The surface covered by this nanobody is a patch of helices and adjoining loops, with both hydrophobic and polar side chains, on a heavy-metal-associated domain-containing protein from Candidatus Scalindua sp. The sequence used may be a single domain of that protein.

Target sequence: MLKQKNITVEITGMSCASCAQKIESAIGNAEGVSESIVNFATRKATVTGSVSAEEIHKIIEDLSYSVVKDEALAVSEESSSPS

Starting nanobody: QVQLVESGGGLVQPRGSLRLSCAASGFTDSIKMDSWYRQAPGKEREMVSTIFIKSGRTNYSDSVKGRFTISRDNAKNTVYLHMNSLKPEDTAVYYCNAFDKNGFPWGQGTQVTVSS

Predicted complex (target, then binder):
């Protein structure tokens, strides 16, 4: 049984539901990904596998989307002030 | 709208080499990633290799790592799959696919047959 992680990232720049499906497929093709689900309504990708969060971020950025930094869910108003 | 046309498939002997081409036409400026997939008889279509246009980064399935190389000629909007050390299990229809903002187009496929 492979060890697996469950990684959730928030994606910006996703303007349509078909974009979510395309991103989901691109992530699912990456090495180390067992499952990829991208939800357009929440703007979140949930990825299961041995893949690193950094690799997932690079895939999203290569497709010209952006990943929200992982401080967004801790403090929503702080997320708009980088320092 | 993007159209993809594969070529370069054929019959090849084990340990042989073959180069597939996928030419993109239409509104190709928005393509972000090109991929090669393959589908052997009775099997599901599987990813073989991807290349990201912006970064040039590549990925390969474990079954082809070290034997296949993906590359892209951006001036020609053409992606290549250089296949070396071919094995009978590489026999499949090979499809190219593009990540494009207006769609996820597929080519028609090109047959690669590796006979012993």
């Amino acid at each position: 049984m492979l060890k697996q992680k469950n990684i959730t990232v928030e994606i910006t720049g996703m303007s349509c539901a078909s974009c979510a499906q395309k991103i989901e497929s691109a992530i699912g093709n990456a090495e180390g990904v067992s499952e990829s689900i991208v939800n357009f309504a929440t703007r979140k990708a949930t990825v299961t596998g041995s893949v690193s969060a950094e690799e997932i971020h690079k895939i999203i950025e290569d497709l010209s989307y952006s990943v929200v930094k992982d401080e967004a869910l801790a403090v929503s108003e702080e997320s708009s002030s980088p320092s | 709208q993007v159209q993809l046309v594969e070529s370069g498939g054929g019959l090849v002997q084990p340990r042989g080499s073959l180069r597939l081409s996928c030419a993109a036409s239409g509104f190709t400026d928005s393509i972000k990633m090109d991929s090669w997939y393959r589908q052997a008889p009775g099997k599901e279509r599987e990813m073989v290799s991807t290349i990201f246009i912006k970064s040039g980064r590549t990925n390969y399935s474990d079954s082809v790592k070290g034997r296949f190389t993906i590359s892209r000629d951006n001036a020609k909007n053409t992606v290549y799959l250089h296949m070396n050390s071919l094995k009978p299990e590489d026999t499949a229809v090979y499809y190219c696919n593009a990540f494009d903002k207006n769609g996820f187009p597929w080519g028609q496929g090109t047959q690669v047959t590796v006979s012993s």

Numbering runs sequentially along each chain and follows no antibody scheme. On the target, the patch takes in K22, I23, S25, A26 and N29 on one helical stretch, E55, K58, I59, E61, D62 and L63 on another, and the loop residues A30, E31, S64 and Y65.

Every structure and outcome here is a computational prediction, and no binding has been measured. Each design changes the nanobody and is compared with the baseline, the best design so far. The first baseline is the starting nanobody, which the model cannot place on the target with confidence.

## Design 1: positions 53, 100 and 103

The changes are I to L at position 53 in CDR2, with D to T at position 100 and G to D at position 103 in CDR3. The design ranks about level with the baseline. Its placement is just as uncertain, so there are no contacts to interpret, and the starting sequence stays.

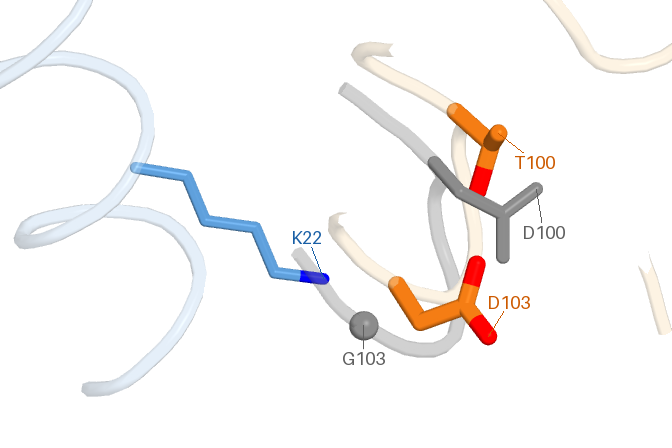
G to D at position 103 and D to T at position 100 near target K22, with old side chains in gray, new ones in orange and target residues in blue. Here and below, any dashes link polar atoms that lie close in one sampled model; the text counts only contacts that most of the models share.

## Design 2: position 52

Changing F to I at position 52 in CDR2 decreases predicted affinity. An aromatic ring gives way to a smaller, branched side chain, but neither version docks reliably enough for contacts to explain the loss. The binder keeps F52.

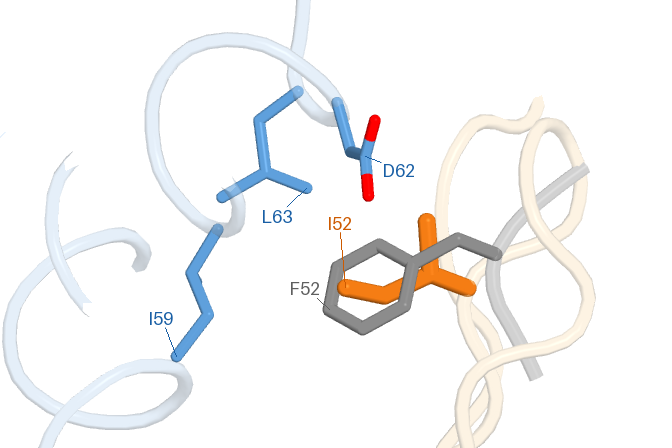
F to I at position 52, with target I59, D62 and L63.

## Design 3: positions 55, 57 and 99

This design combines S to A at position 55, R to S at position 57 and F to Y at position 99, and it scores below the baseline. The binding mode remains unresolved, and no single change can be blamed. None is kept.

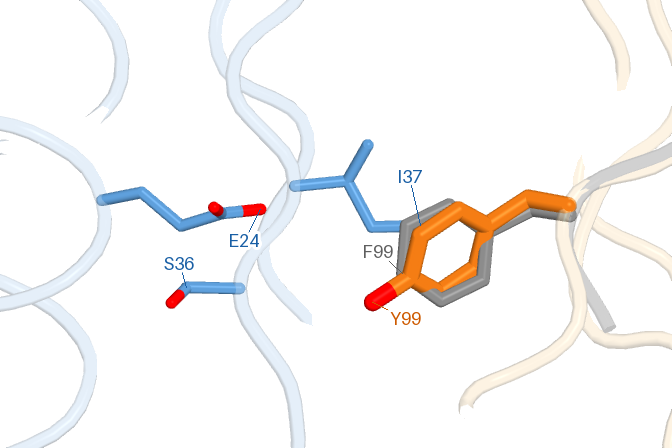
F to Y at position 99 near target E24, S36 and I37, with the old binder laid onto the new pose.

## Design 4: position 103

With G to W at position 103, the nanobody ranks lower. Replacing flexible glycine with the bulkiest side chain may restrict CDR3, although there is no dependable complex in which to check this. The change is dropped.

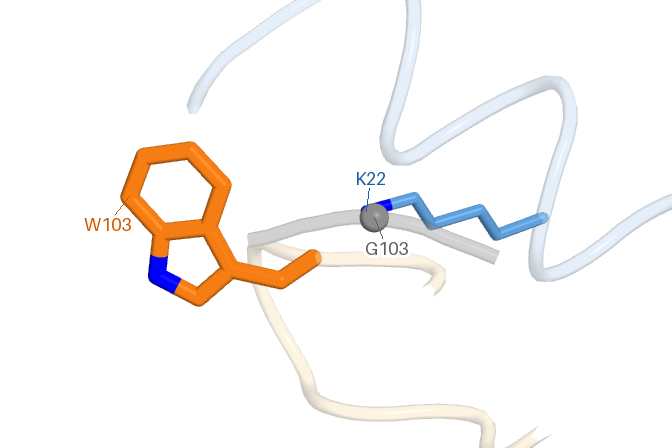
G to W at position 103, with target K22.

## Design 5: position 57

The only change is R to I at position 57 in CDR2, and predicted affinity increases greatly. The model now places the nanobody with confidence, its I57 lightly touching target E55, K58 and I59.

Such light contact hardly accounts for so large a gain, so removing arginine may matter as much as adding isoleucine. A long, positive side chain could be awkward beside target K58, whereas a hydrophobic one suits target I59 and the carbon stems of its charged neighbours. This design becomes the baseline.

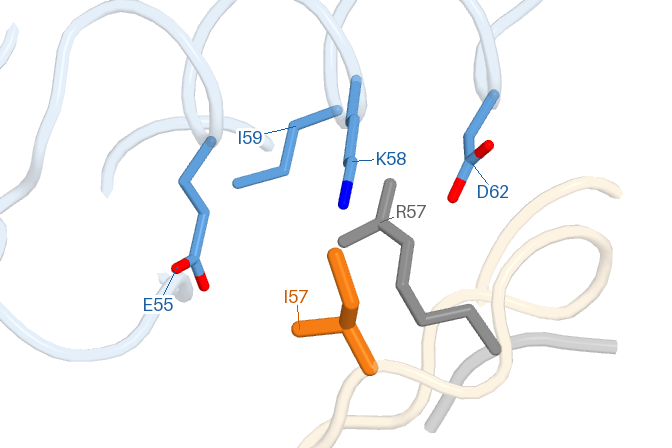
R to I at position 57, with target E55, K58, I59 and D62.

## Design 6: positions 52 and 104

Pairing F to G at position 52 with F to L at position 104 scores far below the baseline. Beforehand, binder F52 rests against target A30, I59 and L63, and binder F104 against target K22 and S25. Afterwards, no reliable placement remains. Glycine probably leaves the hydrophobic patch uncovered, though either change could contribute. Both are discarded.

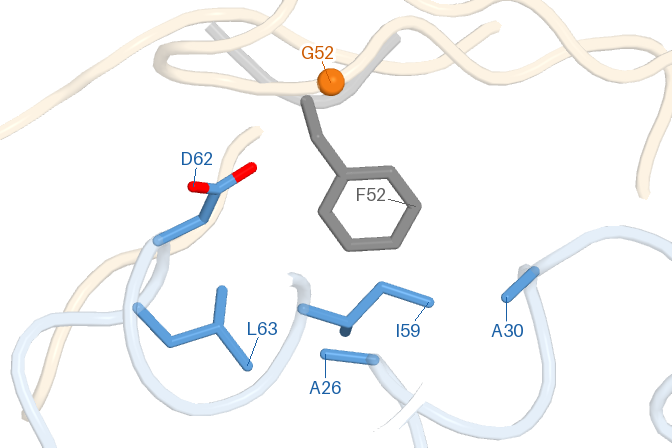
F to G at position 52, with the variant laid onto the earlier design's pose beside target A26, A30, I59, D62 and L63.

## Design 7: positions 32 and 102

After K to G at position 32 in CDR1 and N to D at position 102 in CDR3, the design ranks higher. Binder K32 lies against target L63 and hydrogen-bonds to target S64, while the glycine replacing it only grazes target D62. Position 102 brushes target K22 in both versions.

The contacts do not explain the gain. Aspartate may be attracted to the positive charge of that lysine, or glycine may let CDR1 settle more comfortably. Both changes enter the baseline.

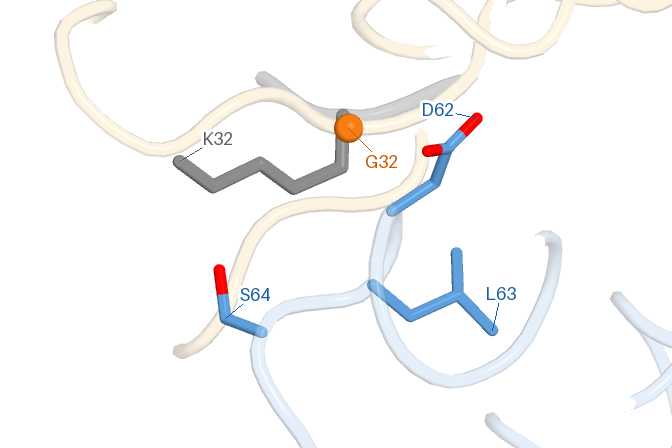
K to G at position 32, with target D62, L63 and S64.

## Design 8: positions 32, 57 and 103

Here G to K at position 32 joins I to A at position 57 and G to D at position 103. Predicted affinity decreases. Binder K32 regains its contact with target L63 and its hydrogen bond to target S64. Binder I57 packs against target E55 and I59 in the baseline, but the shorter alanine holds no consistent contact. Position 103 skims target K22 either way. The lost packing may contribute, but its effect is not isolated, and design 7 remains the baseline.

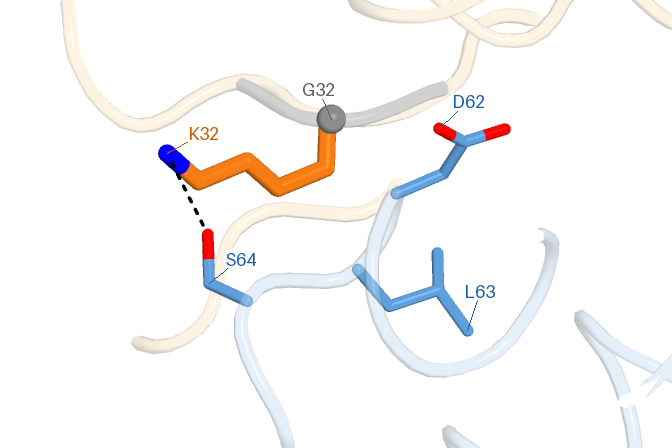
G to K at position 32, with target D62, L63 and S64.

## Design 9: positions 100 and 101

The design with D to W at position 100 and K to Y at position 101 ranks far lower. The original residues make only glancing contact with target K22, yet replacing them leaves the whole complex uncertain. Large aromatics in place of these charged residues may disturb the shape of CDR3. Neither is carried forward.

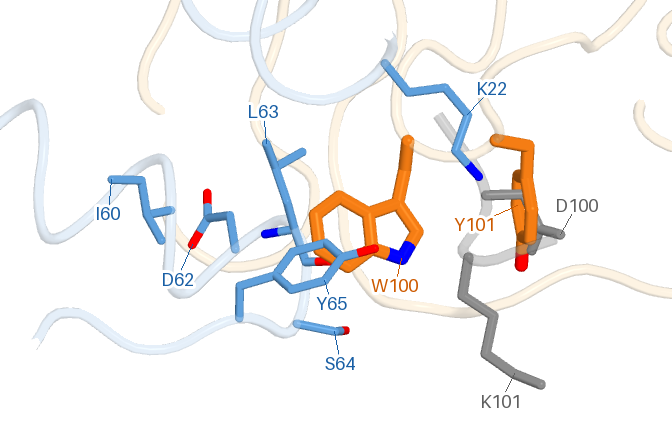
D to W at position 100 and K to Y at position 101, with the variant laid onto the earlier design's pose near target K22, L63, S64 and Y65.

## Design 10: positions 50, 55 and 103

Together, T to I at position 50, S to R at position 55 and G to H at position 103 sharply decrease predicted affinity. In the baseline, binder T50 hydrogen-bonds to target N29, binder S55 bonds to target D62 through backbone and side chain, and binder G103 just reaches target K22.

The variant has no trustworthy pose. Isoleucine lacks threonine's hydroxyl, and arginine is much longer than serine, so disrupted hydrogen bonding is a plausible cause. The changes cannot be separated, and all are dropped.

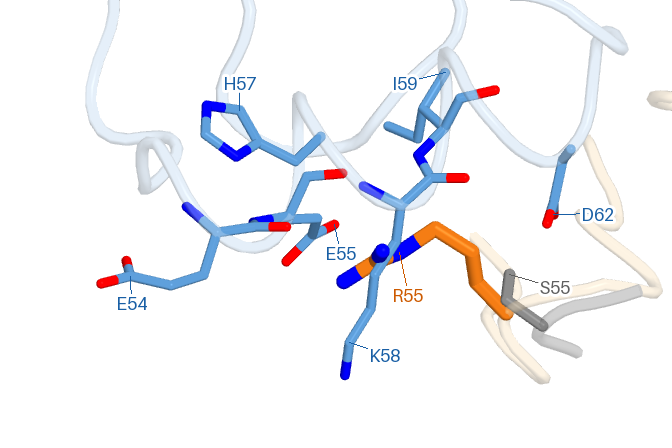
S to R at position 55, with the variant laid onto the earlier design's pose near target E55, K58, I59 and D62.

## Design 11: positions 32 and 103

With G to K at position 32 and G to D at position 103, the nanobody scores below the baseline. Glycine's faint contact with target D62 again gives way to lysine's packing against target L63 and hydrogen bond to target S64, while position 103 stays at the edge of target K22.

This is design 8 with binder I57 left in place, so the decline does not require alanine there. An added hydrogen bond does not guarantee a better prediction, and the pair is set aside.

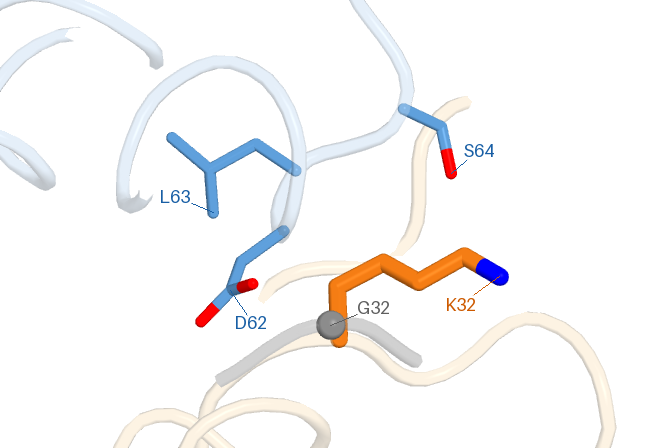
G to K at position 32, beside target D62, L63 and S64.

## Design 12: position 52

On its own, F to V at position 52 ranks far lower. The phenylalanine spans target A30, I59, D62 and L63, and with valine the model loses confidence in the placement. Since isoleucine also falls short in design 2, hydrophobic character alone seems insufficient: the site probably needs the ring's reach and flat face. The binder retains F52.

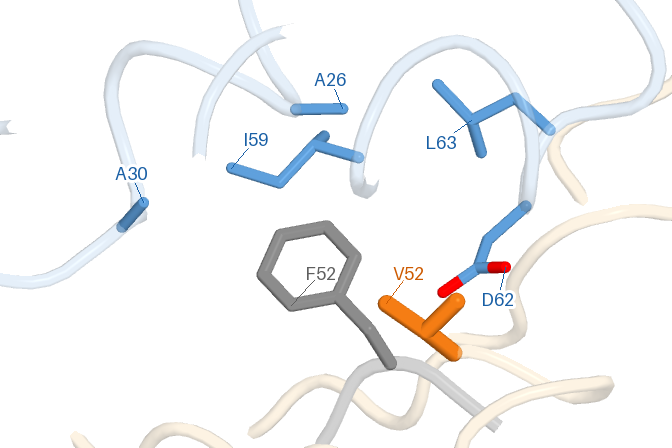
F to V at position 52, with target A26, A30, I59, D62 and L63.

## Design 13: position 101

Changing K to L at position 101 decreases predicted affinity. Lysine grazes target K22, whereas leucine finds no lasting partner.

The interface also shifts elsewhere. Binder G32 gains a backbone hydrogen bond with target D62, and binder M33 and F52 gain packing against target N29 and A26, respectively. However, binder Y37 loses its hydrogen bond to target N29, and binder F52 and F104 leave target L63 and K22, respectively. The losses apparently outweigh the gains, and lysine stays.

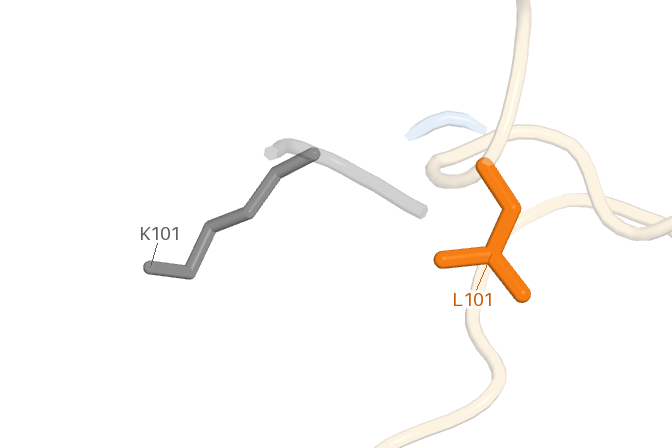
K to L at position 101, with the old binder laid onto the new pose and no target residue close enough to draw.

## Design 14: positions 54 and 103

Combining K to R at position 54 with G to D at position 103 scores above the baseline. Binder K54 only brushes target E61 and D62. Arginine hydrogen-bonds to their backbone, and it both packs against target D62 and forms a salt bridge with it. Position 103 keeps its marginal contact with target K22.

Arginine's broad, positive tip suits this acidic end of the helix, making it a plausible source of the gain, though it is not tested alone. Both changes pass into the baseline.

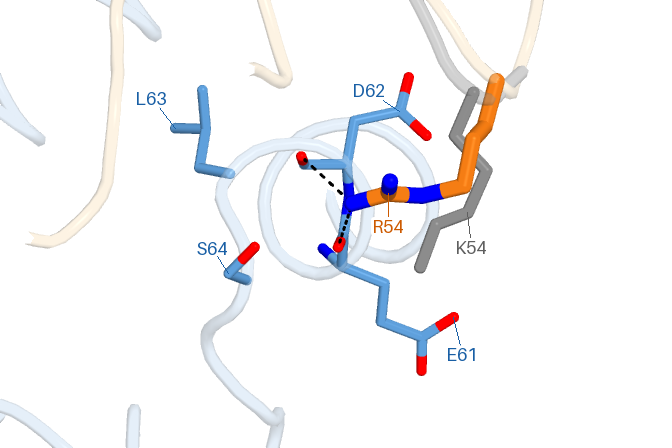
K to R at position 54, with target E61, D62, L63 and S64.

## Design 15: position 101

With K to P at position 101, predicted affinity decreases steeply. In the current baseline, binder K101 lies along target S64 and Y65. In the variant, binder P101 and D100 make backbone hydrogen bonds to target K22, while binder F52 parts from target L63 and binder F104 from target K22. Rigid proline may bend CDR3 in a way that costs packing across the interface. It is not kept.

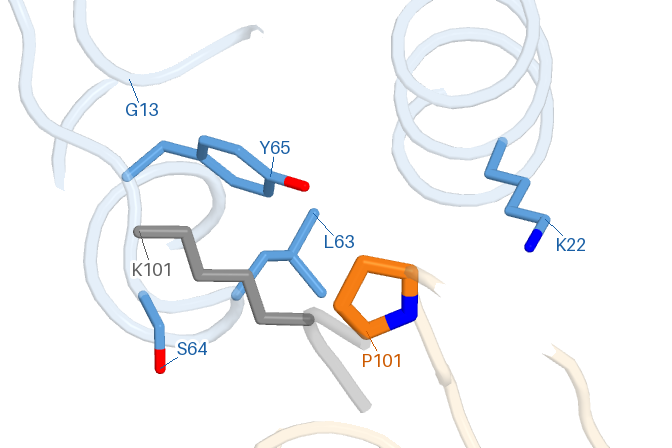
K to P at position 101, with target K22, L63, S64 and Y65.

## Design 16: positions 30, 57 and 104

The changes are S to A at position 30, I to F at position 57 and F to M at position 104, and the design ranks higher. Position 30 gives up a slight contact with target S64, and methionine at 104 rests on target K22 as phenylalanine does. Binder F57 keeps isoleucine's packing against target E55 and I59 and extends it to target K58.

The ring's wider coverage could explain the gain, which comes even though binder F52 loses contact with target L63. The credit cannot be divided, and all three changes join the baseline.

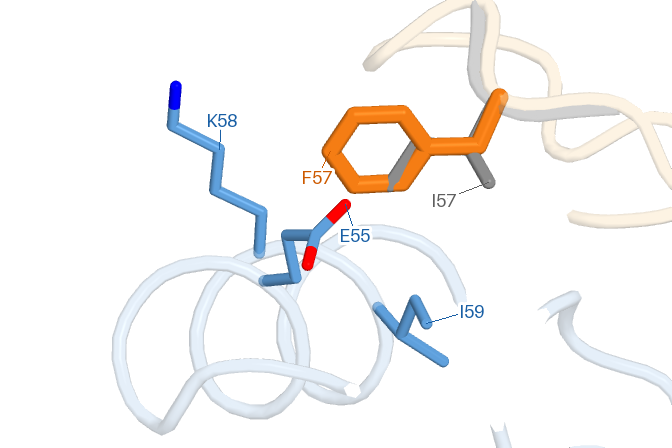
I to F at position 57, with target E55, K58 and I59.

## Design 17: positions 57 and 59

A design carrying F to V at position 57 and N to Y at position 59 scores far below the baseline. Valine holds none of the ring's contacts with target E55, K58 and I59. Tyrosine preserves packing against target A30 and E31, but trades asparagine's hydrogen bond to the backbone of target N29 for one to target E55.

Binder F52 also shifts from target A30 toward D62, and binder M47 meets target N29. Either the lost packing or the exchanged bond could be responsible, and the baseline stands.

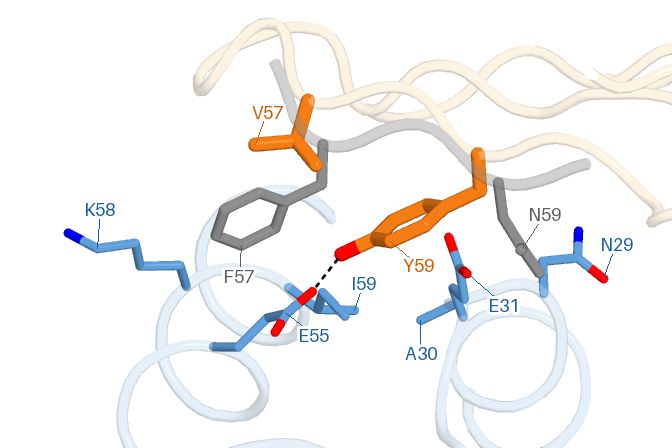
N to Y at position 59 and F to V at position 57, with target N29, A30, E31, E55, K58 and I59.

## Design 18: positions 54 and 102

Making R to K at position 54 and D to G at position 102 leaves predicted affinity essentially unchanged. In this baseline, binder R54 only skims target E61 and D62, as does lysine, so the salt bridge of design 14 is not a constant feature.

Binder D102 grazes target K22, while glycine makes backbone hydrogen bonds to target K22 and Y65, and binder D103 gains a salt bridge with that lysine. These may simply compensate for the removed charge. The baseline is retained.

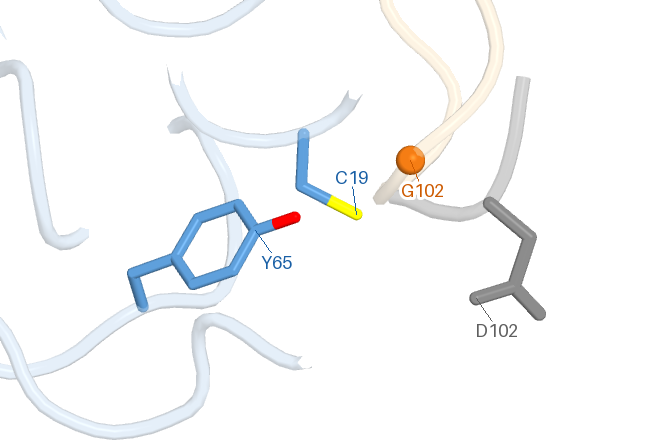
D to G at position 102, with target C19 and Y65.

## Design 19: positions 52 and 57

With F to M at position 52 and F to L at position 57, the nanobody ranks far lower. In the baseline, binder F52 covers target A30 and I59, and binder F57 covers target E55, K58 and I59. Without the rings, the model finds no convincing arrangement. This fits a need for aromatic packing around target I59, although the two effects are not separated. Neither change is adopted.

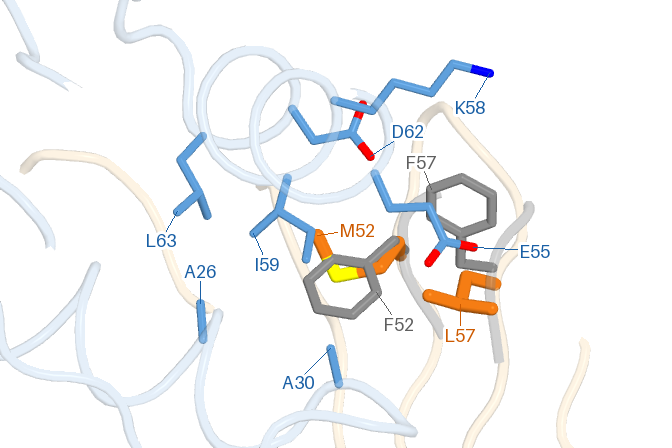
F to M at position 52 and F to L at position 57, with target A30, E55, K58, I59 and L63.

## The best design and what the target wants

Design 16 is the best overall, ranking far higher than the start and with a confidently predicted interface. Relative to the starting nanobody, it carries A30, G32, R54, F57, D102, D103 and M104.

Final sequence: QVQLVESGGGLVQPRGSLRLSCAASGFTDAIGMDSWYRQAPGKEREMVSTIFIRSGFTNYSDSVKGRFTISRDNAKNTVYLHMNSLKPEDTAVYYCNAFDKDDMPWGQGTQVTVSS

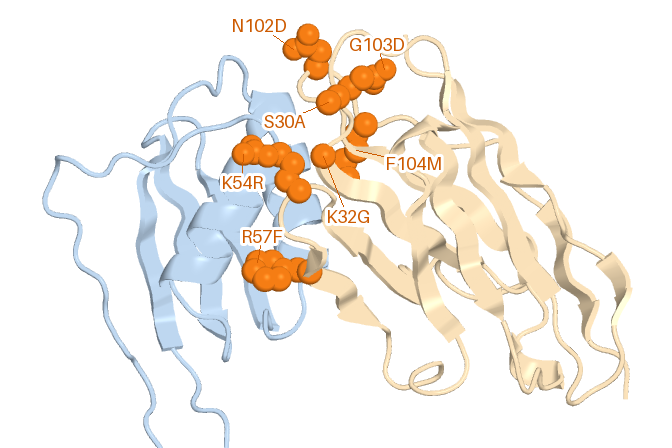
The whole final complex, with the target in pale blue, the binder in pale orange and the side chains that differ from the start as orange spheres.

The predictions favor hydrophobic cover around target I59. The firmest evidence, from single changes, supports phenylalanine at binder position 52 and a hydrophobic residue in place of arginine at 57, where the best design has another phenylalanine. Further along, binder F99 packs against target K22, I23, A26, L63 and Y65, binder M33 against target A26, and binder M104 against target K22, although their individual contributions are untested.

Around this packing, the favored design uses neutral polar side chains. Binder S35, Y37 and T50 hydrogen-bond to target N29, binder N59 to that residue's backbone, and binder S55 to target D62. Lysine is preferred at binder position 101, beside target S64. The binder's G32, R54, D102 and D103 are compatible with a high rank, but each arrives with another change.

The predictions disfavor smaller, non-aromatic residues at binder position 52, and leucine or proline at 101. Combined changes also argue, less directly, against short side chains at 57, large aromatics at 100 and 101, and bulkier replacements for the compact hydrogen-bonding residues at 50, 55 and 59.